Scientist: The target is a thioesterase superfamily protein from Novosphingobium: MTFRTTGQIRSAHIDDTGIVFYPRYFEMLNAAVEDWFARGLGASFNSMHLDRGIGVPTVQLSAELEAPSTLGEELTILLTPGRIGRSSCCYDAVFTARGLVRLRATGTLVCMNLETRKSEPWPEDIRERMTQYLVPIV

The starting minibinder is: NKSRLKWPKVIVHFRLEDEDGGLRLKIIVYARNMTEEEAEKFAEELKKELEELYGVPADLDLRLLEN

Predicted structure:
């Protein structure tokens, strides 16, 4: 199952050449993961931080810029969760606009204790909700 | 028309690693269709942004492909 959200290209995202500056894609990717947790899993990052003392950073990423994006474009961002580990979750991300892939990424999220900065198991309720997005293993 | 795309191609890998001195980011950037100067600027700006976001130092490895 895929979580869908959008991101708007704004003037702050554009470099001197009028093309999206690559770190802005990473910022949009992070925002999409936050949206997935908040709207898809019912567990905002703010609640995870304040109520549970947990952060959910991407600790590994491979991302390929496939085509440029320009000012005023709206990107569709598709997140597809994959393997869910004890303390981790892999995901694929695809950014598209006007029928063209702009960026593809694979990343790994970690359930991180904010005080110790070490990984810990996903809370059971979060893990259960994350599994609703998995494609069945054959 | 579409066959004349000469866009920069960039692949970014990073991983947060725990080393004796604490957590660090290991960043590898592969770049094509960019000058060395453009790729260096891109990679340094990426490093700075990720260091700010994660609050840890980063090591950058820039690799120019087929330039």
């Amino acid at each position: 199952m895929t979580f869908r959200t959008t991101g708007q290209i704004r003037s702050a995202h554009i470099d001197d050449t009028g093309i999206v500056f690559y770190p802005r894609y990473f910022e949009m990717l992070n925002a999409a993961v936050e949206d997935w947790f908040a709207r898809g899993l019912g567990a905002s990052f703010n609640s995870m931080h304040l109520d549970r003392g947990i952060g959910v950073p991407t600790v590994q990423l491979s991302a390929e810029l496939e085509a440029p994006s320009t000012l005023g474009e709206e990107l569709t961002i598709l997140l597809t969760p994959g393997r869910i580990g004890r303390s981790s979750c892999c995901y694929d991300a695809v950014f598209t606009a006007r029928g063209l892939v702009r960026l593809r990424a694979t990343g790994t999220l970690v359930c991180m204790n904010l005080e110790t900065r070490k990984s810990e198991p996903w809370p059971e309720d979060i893990r259960e909700r994350m599994t609703q997005y998995l494609v069945p293993i054959v | 028309n579409k066959s004349r795309l000469k866009w920069p191609k960039v692949i970014v890998h990073f991983r947060l690693e725990d080393e004796d001195g604490g957590l660090r980011l290991k960043i590898i950037v592969y770049a094509r269709n960019m000058t060395e100067e453009e790729a260096e600027k891109f990679a340094e700006e990426l490093k700075k942004e990720l260091e700010e976001l994660y609050g840890v130092p980063a090591d950058l490895d820039l690799r120019l492909l087929e330039n």

All structures and binding changes here come from computation, not measurement.

The first mutant changes the binder's arginine 15 to lysine and leucine 46 to alanine. Arg15 lies against the target's Gln60, and Leu46 against its Tyr22 and Pro23. What happens?

Colleague: Predicted affinity holds steady, so the start remains the incumbent. Lys15 still meets Gln60, while Ala46 only grazes the target's Phe21 and Pro23. Leucine's bulk seems dispensable here.

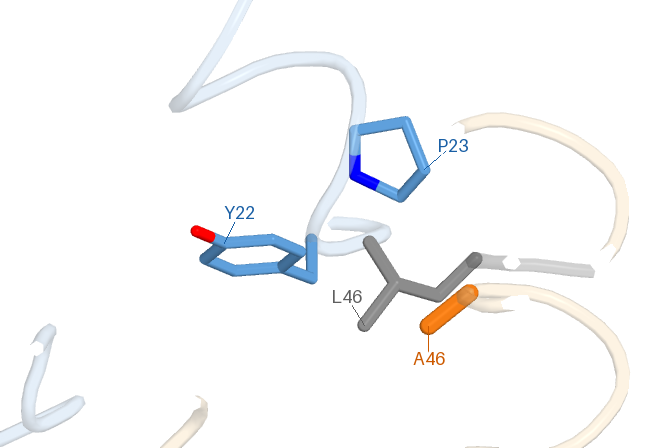
Leucine 46 to alanine beside the target's Tyr22 and Pro23, with the old side chain gray, the new one orange and target residues blue. Here and below, any dashes link polar atoms that lie close in one sampled model; only those that persist from model to model count as bonds in the text.

Scientist: What about leucine 53 to lysine, in the binder's helix? The leucine rests on the target's Phe26.

Colleague: There is no real change in predicted affinity, and it is not kept. Lys53 lies against the target's Asn30 instead, perhaps trading one contact for another.

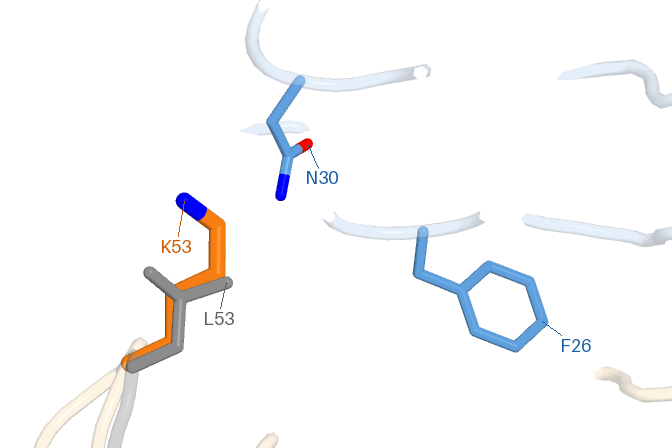
Leucine 53 to lysine, with the target's Phe26 and Asn30.

Scientist: And tryptophan 7 to proline? That loop residue touches the target's Ala67 and Pro68.

Colleague: Predicted affinity stays level, and the incumbent stands. Pro7 makes no lasting contact, so the tryptophan probably contributes little.

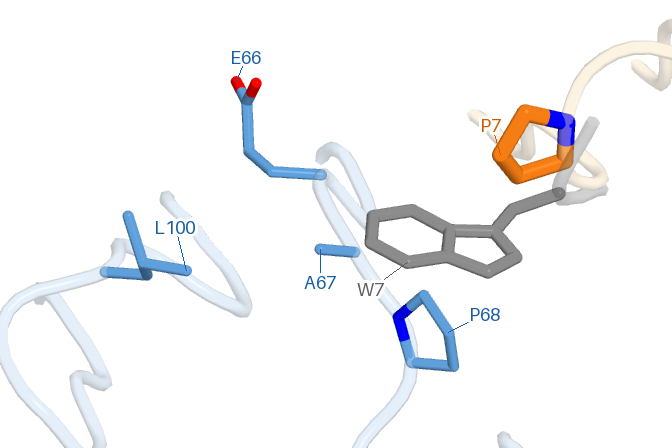
Tryptophan 7 to proline, near the target's Ala67 and Pro68.

Scientist: Next come arginine 4 to asparagine, phenylalanine 14 to leucine and tyrosine 54 to glutamine. Arg4 has no stable contact. Phe14 and Tyr54 both touch the target's Phe26, and hydrogen-bond to the backbone of its Leu61 and Thr58, respectively.

Colleague: Predicted affinity falls, so the mutant is dropped. Leu14 keeps the Leu61 bond but leaves Phe26, and neither Asn4 nor Gln54 engages. Removing both rings may leave Phe26 poorly covered.

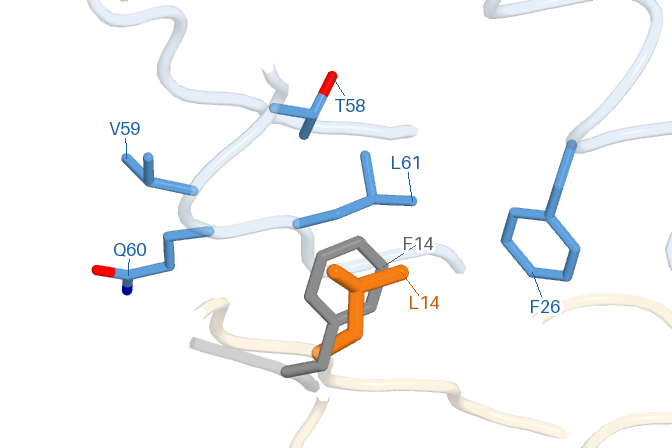
Phenylalanine 14 to leucine, with the target's Phe26 and Leu61.

Scientist: Try phenylalanine 14 to glutamine, arginine 15 to asparagine and leucine 46 to aspartate. The originals meet the target's Phe26 and Leu61, Gln60, and Tyr22 and Pro23, respectively.

Colleague: This lowers predicted affinity and is discarded. Asp46 hydrogen-bonds to Tyr22, but the binder shifts, losing backbone bonds to the target's Leu61 and Leu65. Polar groups probably suit this greasy patch poorly.

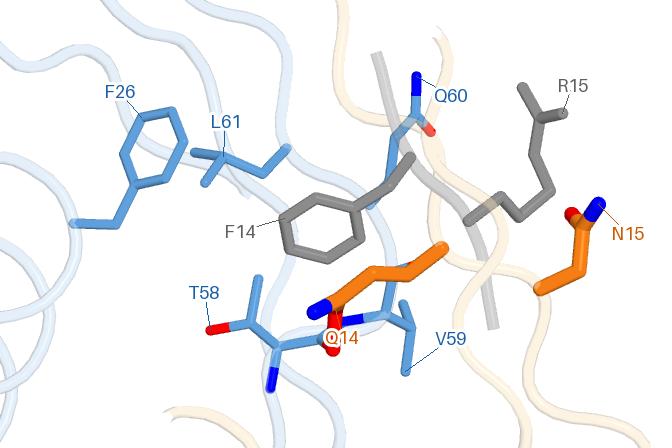
Phenylalanine 14 to glutamine and arginine 15 to asparagine, near the target's Val59, Gln60 and Leu61.

Scientist: At those positions, with the same starting contacts, what of phenylalanine 14 to leucine, arginine 15 to glutamate and leucine 46 to lysine?

Colleague: Predicted affinity falls sharply, and the incumbent stays. No reliable placement emerges, so contacts cannot explain it. Burying lysine near the target's Tyr22 could be costly.

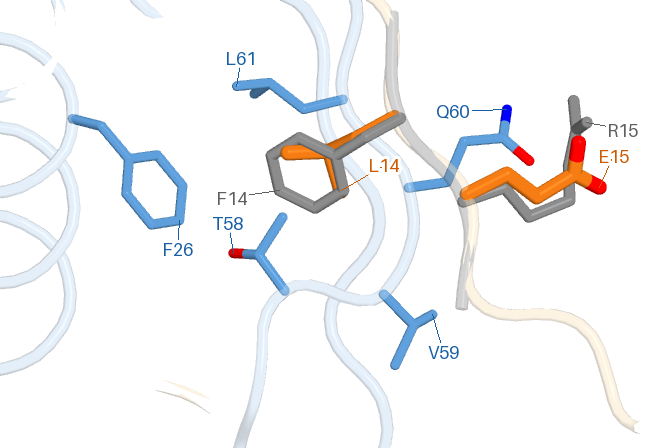
Phenylalanine 14 to leucine and arginine 15 to glutamate, overlaid on the earlier pose by the target's Gln60 and Leu61.

Scientist: Now phenylalanine 14 to glutamate, aspartate 18 to glutamate and leucine 50 to serine. Phe14 and Leu50 share the target's Phe26, while Asp18 brushes its Lys118.

Colleague: A steep fall in predicted affinity rules it out. The binding mode is uncertain, but a charge and a small hydroxyl are unlikely partners for an aromatic ring.

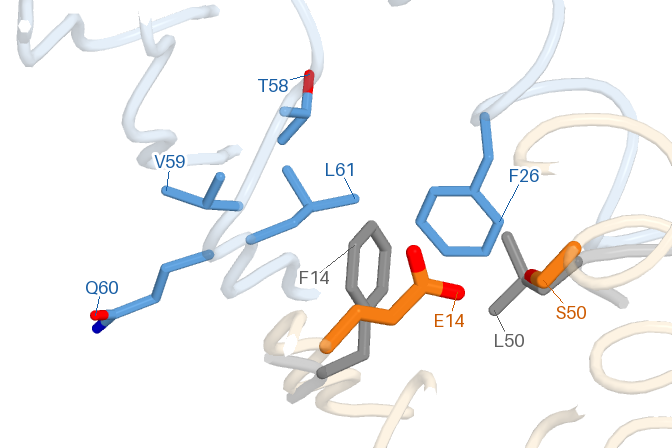
Phenylalanine 14 to glutamate and leucine 50 to serine, near the target's Phe26 and Leu61.

Scientist: How about valine 12 to leucine, histidine 13 to threonine and tyrosine 54 to arginine? Val12 touches the target's Tyr22, His13 hydrogen-bonds to its Ser62, and Tyr54 meets its Phe26 and Thr58.

Colleague: Predicted affinity falls, and none is kept. Leu12 moves to Phe26, Thr13 lacks the Ser62 bond, and Arg54 retains only the Thr58 backbone bond. The lost interactions may share responsibility.

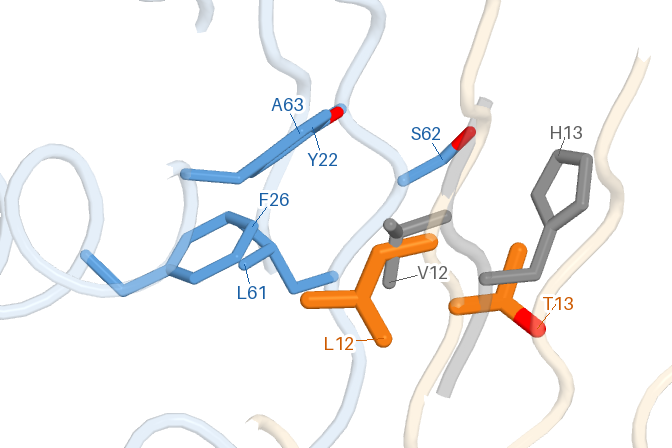
Valine 12 to leucine and histidine 13 to threonine, with the target's Tyr22, Phe26 and Ser62.

Scientist: Consider leucine 16 to phenylalanine and leucine 50 to isoleucine. Leu16 pairs with the target's Val59, and Leu50 contacts its Phe26.

Colleague: The pair is rejected as predicted affinity falls. Both contacts survive, but the binder's Tyr54 loses the target's Phe26 and its bond to Thr58. Phe16, now touching Thr58, may crowd it.

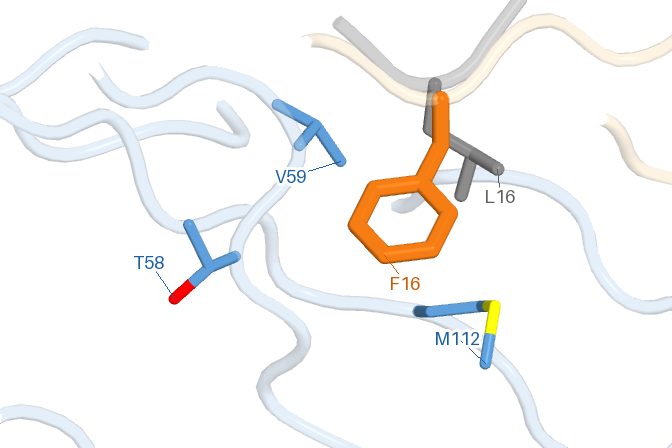
Leucine 16 to phenylalanine, beside the target's Thr58 and Val59.

Scientist: And leucine 50 to tyrosine alone, at that contact with the target's Phe26?

Colleague: Predicted affinity rises, making this the incumbent. Tyr50 keeps Phe26 and hydrogen-bonds to the target's Asn30, while the binder's Pro8 gains a bond to the target's Tyr22. A ring with a polar tip plausibly suits this mixed surface.

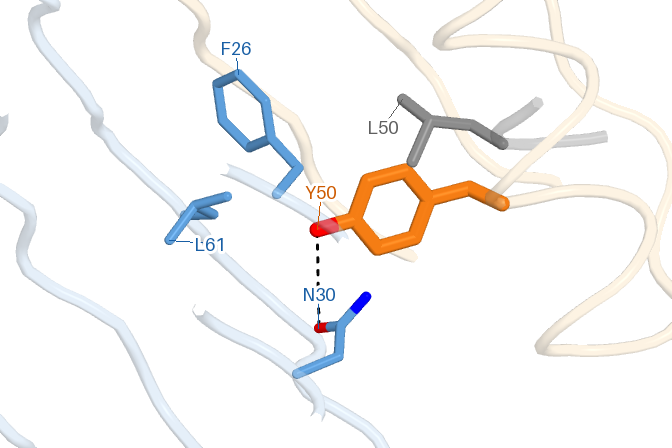
Leucine 50 to tyrosine, with the target's Phe26 and Asn30.

Scientist: From there, take lysine 41 to glutamate, phenylalanine 42 to methionine and valine 56 to methionine. Lys41 touches the target's Phe21, Phe42 spans its Tyr22, Pro23 and Phe26, and Val56 skims its Arg117.

Colleague: Predicted affinity falls, so Tyr50 continues alone. Met42 misses Phe26, and the binder shifts, disrupting its strand pairing. The lost ring may matter, as may putting glutamate near the target's Asp16.

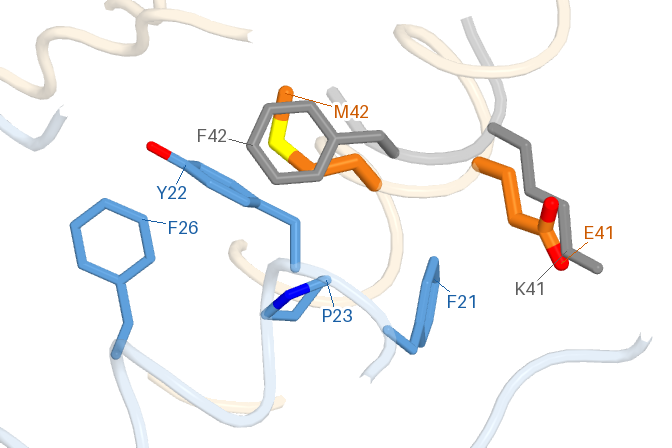
Phenylalanine 42 to methionine and lysine 41 to glutamate, near the target's Phe21, Tyr22 and Phe26.

Scientist: What about tryptophan 7 to proline, isoleucine 11 to arginine and phenylalanine 14 to leucine? Trp7 now touches the target's Ile19 and Pro68, Ile11 its Glu64, and Phe14 its Thr58, Gln60 and Leu61.

Colleague: Predicted affinity is essentially unchanged, and the incumbent stays. Pro7 and Arg11 make only glancing contact, and Leu14 keeps its backbone bond to Leu61. With Tyr50 present, the ring at 14 seems optional.

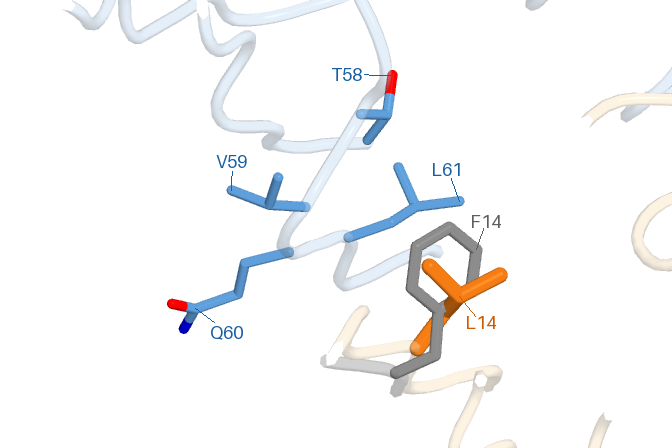
Phenylalanine 14 to leucine, along the target's Thr58 to Leu61.

Scientist: Next are arginine 15 to threonine, tyrosine 50 to arginine and glycine 55 to phenylalanine. Arg15 hydrogen-bonds to the target's Gln60, Tyr50 meets its Phe26 and Asn30, and Gly55 grazes its Arg117.

Colleague: Predicted affinity plunges, and all are discarded. Arg50 bonds to Asn30 but leaves Phe26, while Thr15 and Phe55 make no stable contact. The Asn30 bond alone appears insufficient.

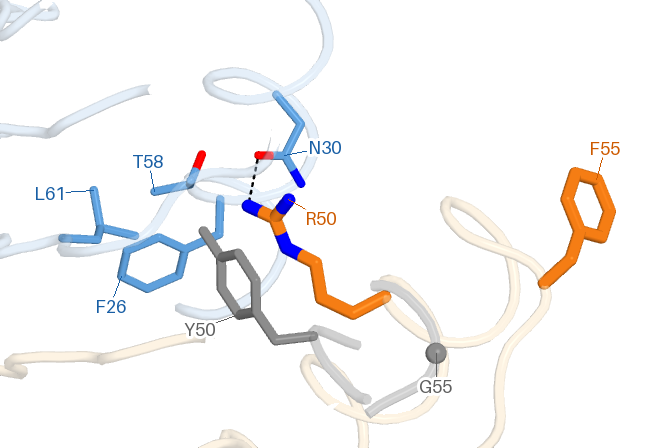
Tyrosine 50 to arginine and glycine 55 to phenylalanine, with the target's Phe26, Asn30 and Thr58.

Scientist: And leucine 23 to phenylalanine, on the binder's second strand? It sits against the target's Met112 and Arg117.

Colleague: Predicted affinity falls, so leucine stays. Phe23 touches the same residues, leaving the cause unclear.

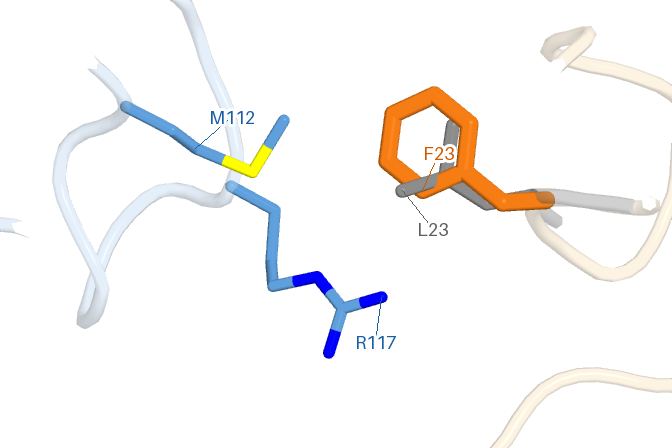
Leucine 23 to phenylalanine, with the target's Met112 and Arg117.

Scientist: Now phenylalanine 14 to leucine, glutamate 49 to phenylalanine and tyrosine 54 to glutamine. Phe14 pairs with the target's Leu61, Glu49 sits close to its Glu27, and Tyr54 meets its Pro57 and Thr58.

Colleague: Predicted affinity rises, and all three join the incumbent. Phe49 covers the target's Phe26, Glu27 and Asn30. Leu14 and Gln54 keep their backbone bonds, though Tyr50 loses its Asn30 bond. Relieving charge repulsion and adding a ring may offset the aromatics removed, but no substitution is isolated.

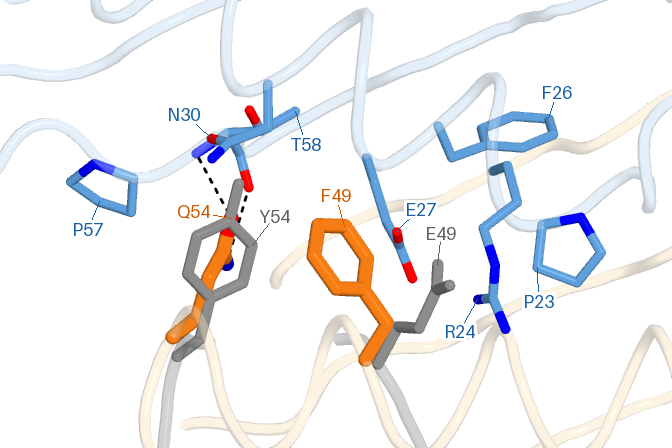
Glutamate 49 to phenylalanine and tyrosine 54 to glutamine, with the target's Phe26, Glu27, Asn30 and Thr58.

Scientist: What does lysine 41 to arginine do? The lysine leans on the target's Phe21.

Colleague: Predicted affinity hardly moves, and it is not adopted. Arginine offers the same charge and contact.

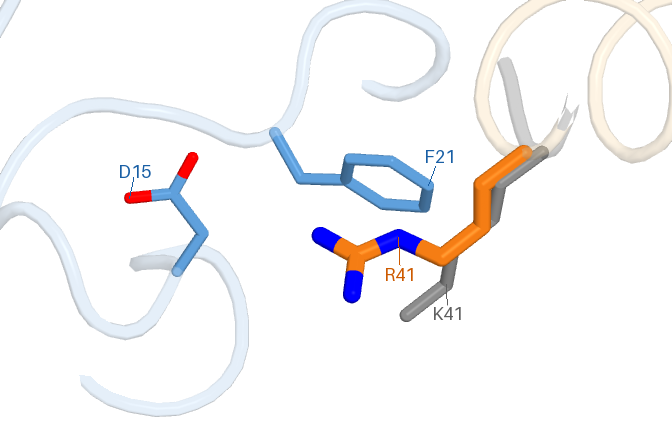
Lysine 41 to arginine, near the target's Asp15 and Phe21.

Scientist: Then leucine 25 to glutamine and glycine 55 to proline? They lightly touch the target's Thr58 and Arg117, respectively.

Colleague: Predicted affinity falls a long way, leaving the incumbent in place. Pro55 reaches the target's Met112 and Arg117, Gln25 loses contact, and the binder's Pro8 leaves the target's Tyr22. Either substitution might disturb the binder's fold.

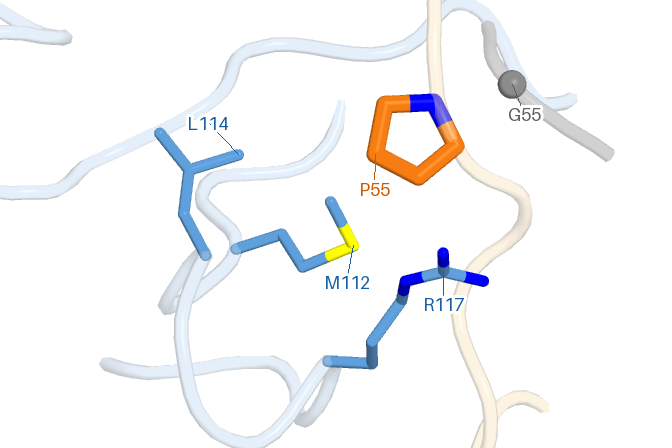
Glycine 55 to proline, near the target's Met112 and Arg117.

Scientist: Take valine 10 to alanine with lysine 41 to arginine. Val10 touches the target's Tyr22 and pairs with its Leu65, while Lys41 meets its Phe21.

Colleague: Predicted affinity rises, and both are carried forward. Ala10 keeps the pairing, the binder's Met34 reaches Tyr22, and Arg41 forms a salt bridge with the target's Asp16. Arginine alone did little, so alanine or the combination probably helps, perhaps by making room around Tyr22.

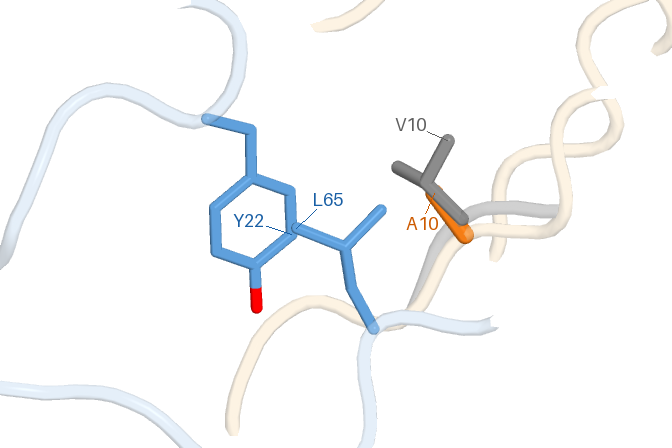
Valine 10 to alanine, with the target's Tyr22 and Leu65.

Scientist: And glycine 55 to proline by itself? The glycine now has no lasting target contact.

Colleague: Predicted affinity falls steeply, so glycine stays. Proline makes no contact either. Just past the helix, the backbone probably needs a shape that glycine allows and proline cannot adopt.

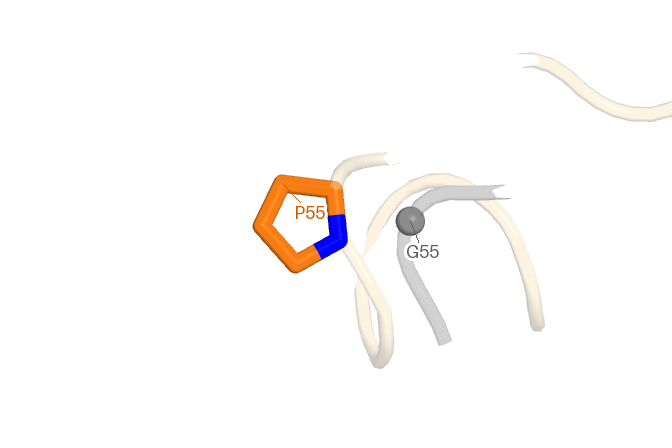
Glycine 55 to proline, with no target residue close enough to draw.

Scientist: Which design is best overall?

Colleague: The one carrying Ala10, Leu14, Arg41, Phe49, Tyr50 and Gln54. Its predicted affinity is far above the start's, and its interface is confidently modelled: NKSRLKWPKAIVHLRLEDEDGGLRLKIIVYARNMTEEEAERFAEELKKFYEELQGVPADLDLRLLEN

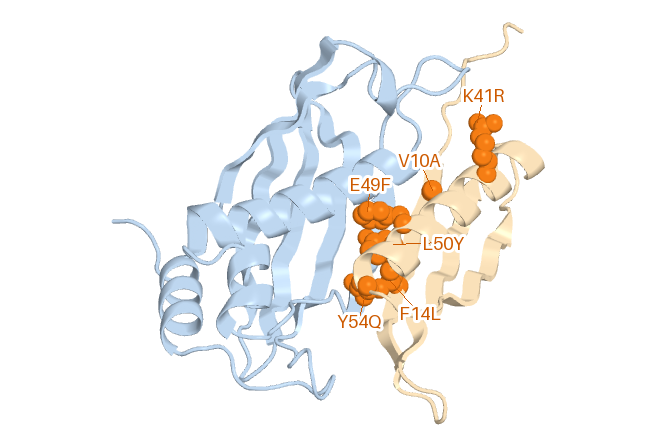
The final complex, with the target pale blue, the binder pale orange and side chains differing from the start as orange spheres.

Scientist: What does this target want from a binder?

Colleague: The predictions favor a strand whose positions 10, 12, 14 and 16 pair with the backbone of the target's Leu65, Ala63, Leu61 and Val59, with a small side chain at 10 and hydrophobic ones at the others. Alongside it, they favor aromatics at binder positions 42, 49 and 50 around the target's Phe26. A positive residue at 41 suits the target's Asp16, and glutamine at 54 can bond to its Thr58 backbone.

They argue against polar residues at binder position 14, charges at 46, an acid facing the target's Glu27, phenylalanine at 23 and giving up hydrophobic cover at 50. Binder position 55 is best left as glycine, even without a target contact.